A nanobody approaching this site on a Caudoviricetes endonuclease faced a problem of mixed chemistry. The target's acidic E59, D122 and E125 shared a loop-rich surface with its basic R127 and aromatic W128 and F129. Charged side chains and exposed backbone are costly to pull away from water, so a binder had to offer them suitable partners while also finding something to pack against.

Target sequence: MFSDSKSEQLPTWPECKDKPTSLPNCNEMMHGKLLFKPEPVSYVVEHKYNPDFLLMAPEGKLLVEVKGYFQESSEAAKYIWVRKSLPEGEELVFVFERPQTEFHWLKKRKDGTRQTMAEWADKNEFRWFTLESFKEQYFVAKE

Starting nanobody: DVQLVESGGGLVQPGGSLRLSCAASESDISDFAIAWYRQGPGEQRELVAVIMTGGRTIYADSVKGRFTISRDNAKNMVYLLMSNLRPEDTAVYYCNRQGSTPWGQGTQVTVSS

Co-folded model of the target and the binder:
Amino acid sequence: MFSDSKSEQLPTWPECKDKPTSLPNCNEMMHGKLLFKPEPVSYVVEHKYNPDFLLMAPEGKLLVEVKGYFQESSEAAKYIWVRKSLPEGEELVFVFERPQTEFHWLKKRKDGTRQTMAEWADKNEFRWFTLESFKEQYFVAKE
Amino acid sequence: DVQLVESGGGLVQPGGSLRLSCAASESDISDFAIAWYRQGPGEQRELVAVIMTGGRTIYADSVKGRFTISRDNAKNMVYLLMSNLRPEDTAVYYCNRQGSTPWGQGTQVTVSS
């Protein structure tokens, strides 16, 4: 890093980035007890999610979300993060009231359509059902 | 709706293997999650396996470790490799877009000595 054309031969520092040409190089700032624009640190915020239903199925524990529509893109992104946080053996699935509903905030594709809720789920590898298909698969009398 | 045809069923001895095929003719299956189901005599149709658009798989507990679902998008095909077959695996096997109807004719698998 300190072979940068604006640096003098001072003791090297691990990271000196984005220095303006009129300021001292970051080695000089370090001697002044300050590091300009240090590396970022990560932090975590915990969120809780309550599914609409919980179902114990032959393939494992299903968190079931019944949705008519996503109000905005941030809601769709939430479910991707929920899935990433689930332990092995648990799965988030959707029951869509109207799976062919298009997302209003998206631009139209070349064929004049927008991505639908079903297409979003397929692309993001969520299982989804209609109310009818969900009932047929899990709630038909078994005994 | 996706048009799918099952094939590859037959009679096999316990412990044997069989590969089922699911061929699509009208739609590109790369856009859909495809599932295998089975229905034994007098039984309800049950999920066996799902393969998602990106290749992630889901299995019913009864077949985990014995069955493998796979897809070949270039050939527009989905496969179910069944290994270590047991008599209780005897059923008509169906493939379909996950969460969709209608059902095809299926392909019969019979596991018997």
């Amino acid at each position: 890093m300190f072979s940068d054309s604006k640096s003098e031969q001072l003791p090297t520092w691990p990271e000196c980035k984005d220095k303006p040409t009129s300021l001292p190089n970051c080695n000089e700032m370090m001697h002044g007890k300050l590091l300009f624009k240090p590396e970022p640190v990560s932090y975590v915020v915990e969120h809780k999610y309550n599914p609409d239903f919980l179902l114990m199925a032959p393939e494992g524990k299903l968190l079931v979300e019944v949705k008519g529509y996503f109000q905005e893109s941030s809601e769709a992104a939430k479910y991707i993060w929920v899935r990433k946080s689930l332990p092995e053996g648990e799965e988030l699935v959707f029951v869509f009231e109207r799976p062919q509903t298009e997302f209003h905030w998206l631009k139209k594709r070349k064929d004049g359509t927008r991505q639908t809720m079903a297409e979003w789920a397929d692309k993001n590898e969520f299982r989804w059902f209609t109310l009818e298909s969900f009932k047929e698969q899990y709630f038909v009398a078994k005994e | 709706d996706v048009q799918l045809v099952e094939s590859g069923g037959g009679l096999v001895q316990p412990g044997g293997s069989l590969r089922l095929s699911c061929a699509a003719s009208e739609s590109d299956i790369s856009d859909f999650a495809i599932a295998w189901y089975r229905q034994g005599p007098g039984e309800q149709r049950e999920l066996v396996a799902v393969i998602m658009t990106g290749g992630r798989t889901i299995y019913a507990d009864s077949v985990k470790g014995r069955f493998t679902i796979s897809r070949d998008n270039a050939k527009n095909m989905v496969y179910l490799l069944m290994s270590n077959l047991r008599p209780e695996d005897t059923a008509v096997y169906y493939c379909n877009r996950q969460g969709s109807t209608p059902w095809g004719q299926g392909t019969q698998v019979t596991v018997s000595s």

Residues are numbered sequentially along each chain, without an antibody numbering scheme. All structures and binding effects described here were calculated, and none was measured in a laboratory.

In the starting model, the binder's CDR2 lay across the target's D122, E125 and R127, while CDR3 reached D122, the stretch from R127 to F129, and S133. Framework residues met the target's P58, E59 and V140. This nanobody was the first baseline, meaning the best design so far, on which new substitutions were made.

The first design combined I58L and G99E, and computed binding went down sharply. The binder's I58 had packed against the target's E59 and R127, and the backbone of its G99 had hydrogen-bonded to the target's S133. The variant had no reliable binding arrangement, and the damage could not be assigned to either substitution.

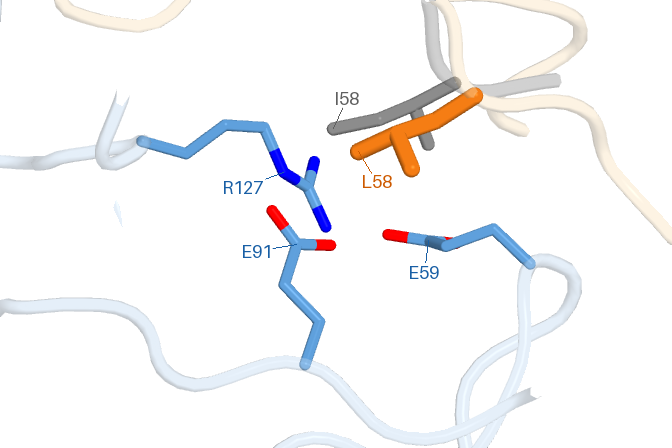
I58L near the target's E59, E91 and R127, with the old side chain gray, the new one orange and target residues blue. Throughout, dashed lines are the polar contacts of just the one model drawn; a bond that most other predictions lack is treated as absent in the text.

G99F, in CDR3, left computed binding about the same. Glycine's backbone bond to the target's S133 gave way to phenylalanine packing against Q137, while the binder's Q98 lost its hydrogen bond to the target's W128 backbone. There was evidently room for a ring, but the new packing may only have offset the lost bonds. The baseline stayed.

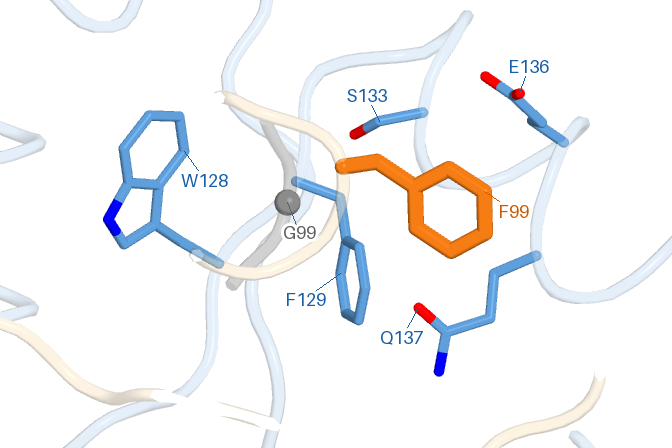
G99F with the target's W128, F129, S133, E136 and Q137.

R97Y was predicted to be very harmful. This CDR3 arginine had formed a salt bridge with the target's D122, and with tyrosine the complex could not be modelled convincingly. Charge was removed, but replacing a flexible chain with a rigid ring could have mattered as much or more.

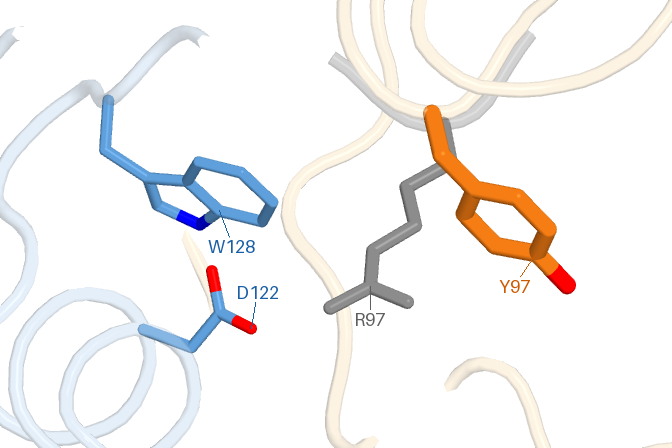
R97Y laid onto the earlier design's pose, beside the target's D122 and W128.

Pairing G54S with I58T, both in CDR2, was strongly disfavored by the calculation. The binder's G54 had made a backbone hydrogen bond to the target's E125, and its I58 had rested on E59 and R127. Threonine offers less nonpolar surface than isoleucine, a possible cause, but no trustworthy pose emerged and the two effects were inseparable.

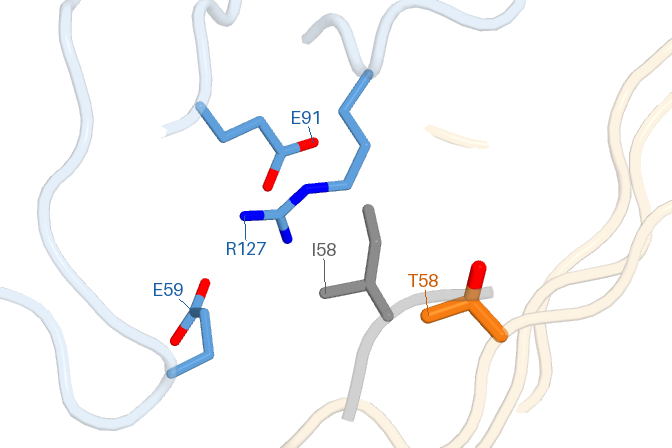
I58T beside the target's E59, E91 and R127.

G54K was predicted to boost binding. Lysine kept glycine's backbone hydrogen bond to the target's E125 and added packing against the same residue. Its long chain supplied surface that glycine lacks, and positive charge plausibly suited this acidic neighborhood, although no salt bridge appeared. This design became the baseline.

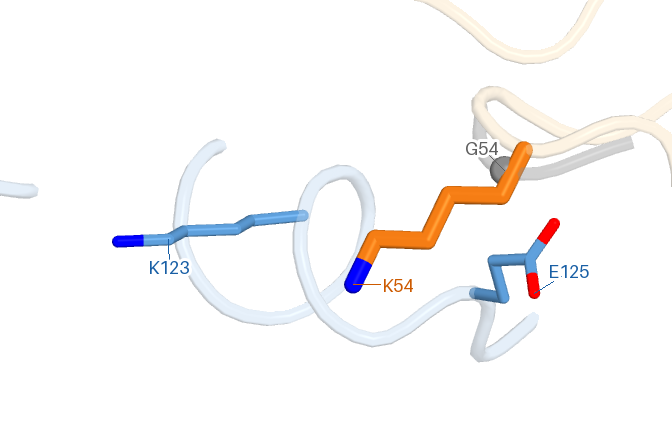
G54K with the target's K123 and E125.

Together, D31E and I58P were predicted to destabilize the complex severely. The binder's D31, in CDR1, had only grazed the target's D122, whereas its I58 had packed on E59 and R127. Proline restricts the backbone and removes a hydrogen-bond donor, making it the likelier culprit, but the variant gave no dependable structure in which to check this.

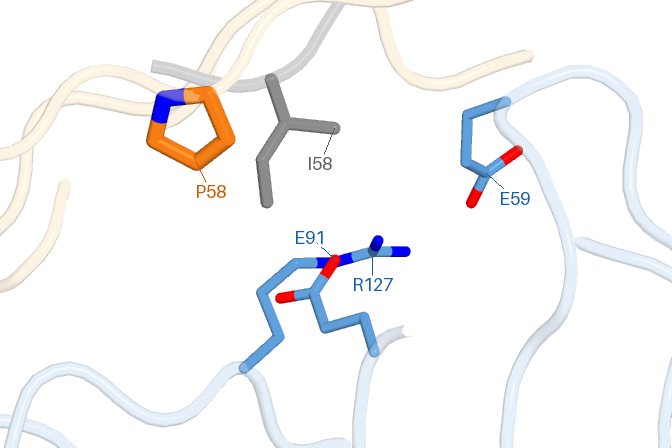
I58P near the target's E59, E91 and R127.

With M52H in CDR2, computed binding went down. Histidine packed against the target's E125, F126 and R127, just as methionine had, and the binder's Q44 even gained a contact with the target's K142. The contacts did not explain the decline; perhaps a stiff, polar ring fitted less comfortably than a pliable chain.

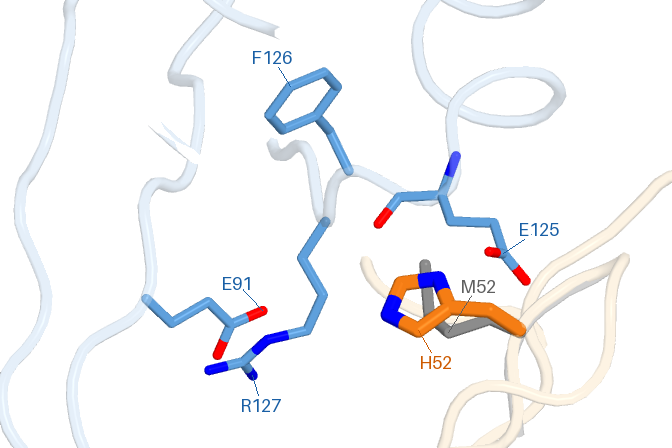
M52H among the target's E91, E125, F126 and R127.

A design carrying I58Y and Q98F was predicted to diminish binding greatly. The binder's I58 had lain against the target's E59 and R127, while its Q98, in CDR3, had packed on R127 and F129 and hydrogen-bonded to the W128 backbone. Either ring might have crowded R127, but the modelling found no credible placement for the nanobody.

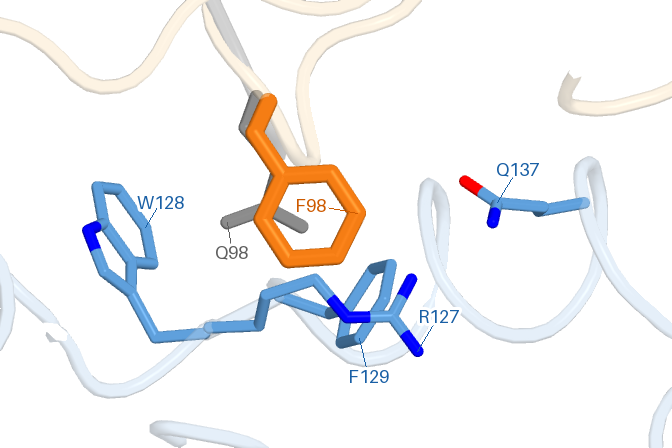
Q98F laid onto the earlier design's pose, with the target's R127, W128, F129 and Q137.

Computed binding fell steeply with I58M and T101K. The binder's T101, in CDR3, had scarcely reached the target's E136, so the established contacts at stake were mainly those of I58 with the target's E59 and R127. Methionine is nonpolar but lacks isoleucine's branched shape, which may have mattered. The pose became uncertain, and the lysine could not be cleared of blame.

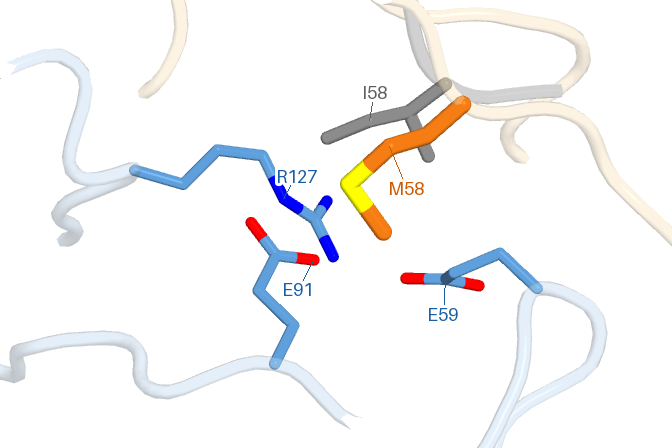
I58M alongside the target's E59, E91 and R127.

The calculation heavily disfavored I58F combined with Y59F. The binder's Y59 had just brushed the target's E59 and was losing only a hydroxyl, whereas its I58, set against the target's E59 and R127, was becoming a bulky ring. No reliable complex resulted. Suspicion again fell on position 58, though only as an inference.

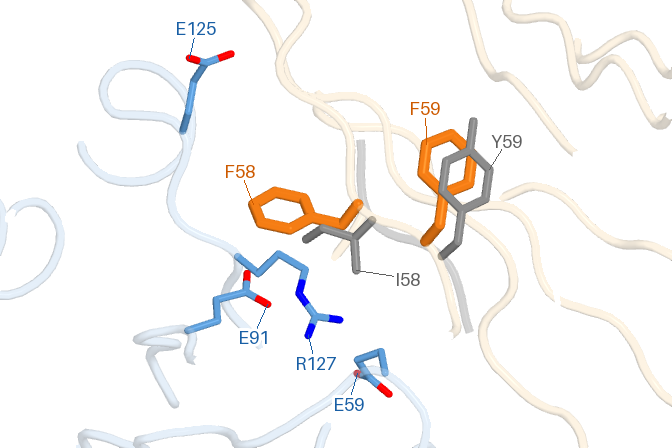
I58F and Y59F with the target's E59, E91, E125 and R127.

Q98F on its own was predicted to be very harmful, and the nanobody lost any well-defined pose. Phenylalanine could in principle pack on the target's R127 and F129, but its side chain could not replace glutamine's hydrogen bond to the W128 backbone. The position appeared to need a polar tip, and this substitution could by itself have accounted for the earlier result with I58Y.

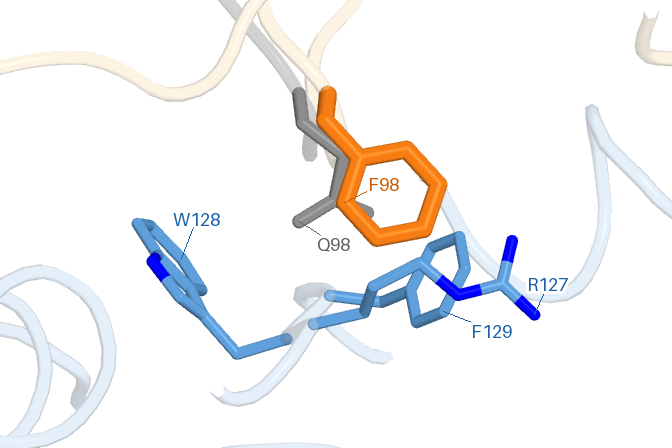
Q98F beside the target's R127, W128 and F129.

M52L together with Q98E was favored by the calculation. Leucine kept only the target's E125 among methionine's three packing partners, and the binder's V50 lost contact with the target's R127. Glutamate retained glutamine's packing on R127 and F129, and exchanged the W128 backbone bond for a salt bridge with R127 and a hydrogen bond to Q137. The charge pairing was a plausible source of the gain, although neither substitution was tested alone. Both joined G54K in the baseline.

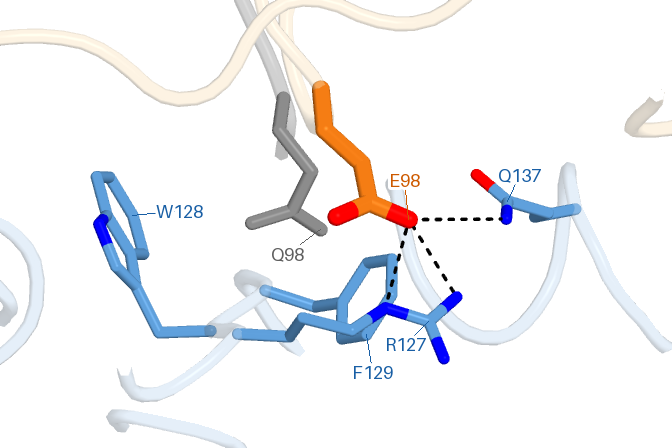
Q98E with the target's R127, W128, F129 and Q137.

Adding D31V and G99H was predicted to stabilize the complex. Valine, like the aspartate before it, hardly met the target's D122. The binder's G99 had by now been only skimming the target's F129 and S133, whereas histidine packed on W128 and hydrogen-bonded to its backbone. The binder's Q44 gained hydrogen bonds to the target's F139 and A141 backbone, and its E98 gained a backbone bond to the target's S133. The salt bridge from the binder's R97 to the target's D122 disappeared, so it was apparently dispensable. Histidine looked the likelier contributor, but the pair was tested together and entered the baseline together.

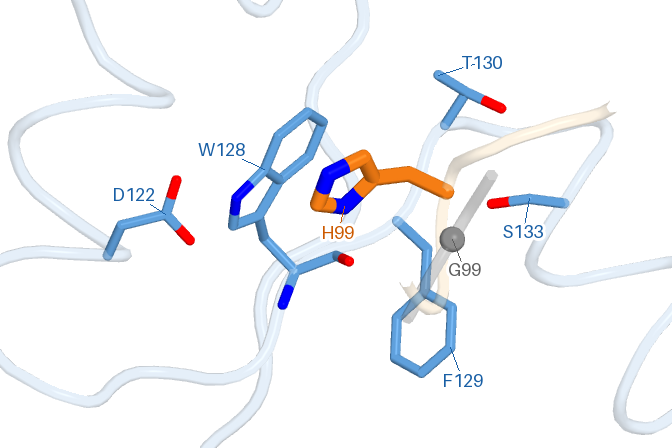
G99H amid the target's D122, W128, F129, T130 and S133.

E98L sent computed binding far down. Glutamate had linked the target's R127, F129, S133 and Q137, and with leucine no convincing complex was found. As with phenylalanine, a nonpolar side chain here probably left the target's polar groups without a partner.

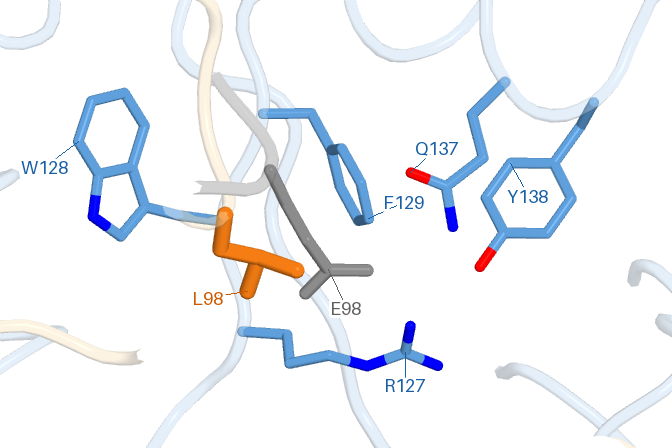
E98L near the target's R127, W128, F129, Q137 and Y138.

F32S, in CDR1, was predicted to be harmless but brought no clear gain. Both side chains made only glancing contact with the target's D122, suggesting a peripheral position, although the binder's H99 lost its hydrogen bond to the target's W128 backbone. The baseline kept phenylalanine.

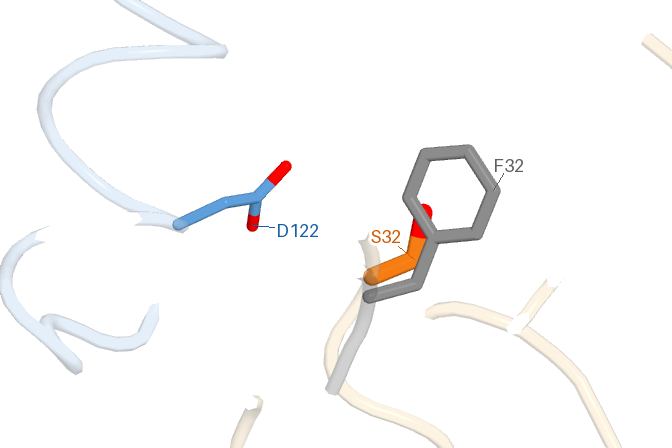
F32S near the target's D122.

T53S with Y59M made little difference to computed binding. Serine preserved threonine's hydrogen bond to the target's D122 backbone while giving up its packing, suggesting that the hydroxyl mattered more than the methyl. The binder's Y59 had lightly touched the target's P58 and E59, and methionine grazed only the latter. Neither substitution was carried forward.

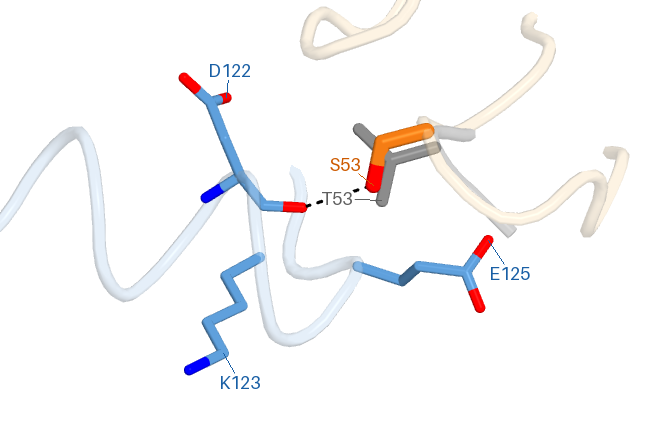
T53S with the target's D122, K123 and E125.

L52F was predicted to diminish binding. Phenylalanine added the target's R127 to leucine's contact with E125, and the binder's R97 regained its salt bridge with the target's D122. However, the binder's T53 lost both its hydrogen bond and its packing with D122, and its G55 lost a backbone bond to the target's E125. The ring may have nudged CDR2 out of place, so that added contacts came at the expense of more useful ones.

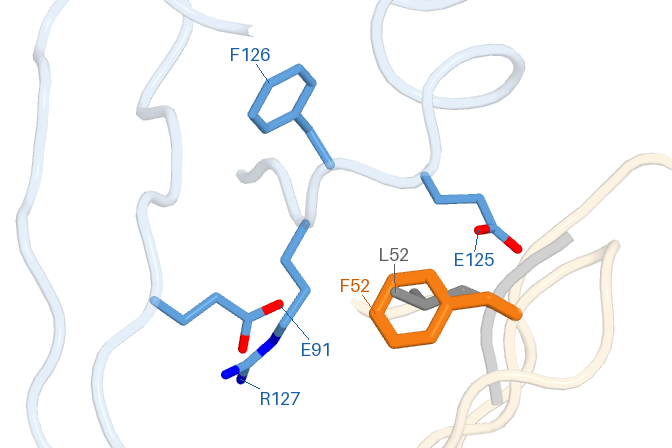
L52F among the target's E91, E125, F126 and R127.

The best design overall carried D31V, M52L, G54K, Q98E and G99H. Its computed binding was far better than that of the starting nanobody, and its interface was modelled with confidence.

Final nanobody: DVQLVESGGGLVQPGGSLRLSCAASESDISVFAIAWYRQGPGEQRELVAVILTKGRTIYADSVKGRFTISRDNAKNMVYLLMSNLRPEDTAVYYCNREHSTPWGQGTQVTVSS

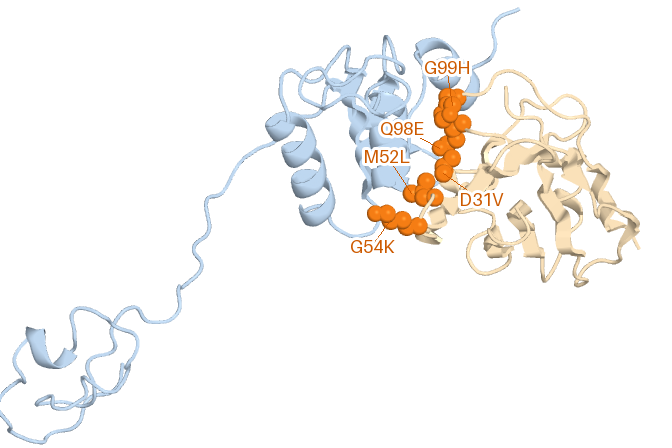
The whole final complex, with the target pale blue, the binder pale orange and side chains that differ from the start as orange spheres.

The predictions favored a binder that held this target with both CDR2 and CDR3. In CDR2, that meant a nonaromatic, hydrophobic chain at 52, a small hydroxyl-bearing residue at 53 for the target's D122 backbone, and lysine at 54. The backbone of binder residues 54 to 56 bonded to the target's E125, while the binder's R56 paired with the target's E91. Isoleucine at 58, packed on the target's E59, E91 and R127, was the safest choice: every design replacing it fared much worse in the calculation, though each also carried a second substitution.

In CDR3, the predictions favored a polar side chain at 98, with glutamate facing the target's R127 and Q137, and histidine at 99 against the target's W128, both gained in paired substitutions. The framework's Y37, Q44, L47 and D61 supported the interface, while binder positions 32 and 59 appeared forgiving. The changes to avoid, on these predictions, were nonpolar side chains at 98, tyrosine at 97 and rings at 52.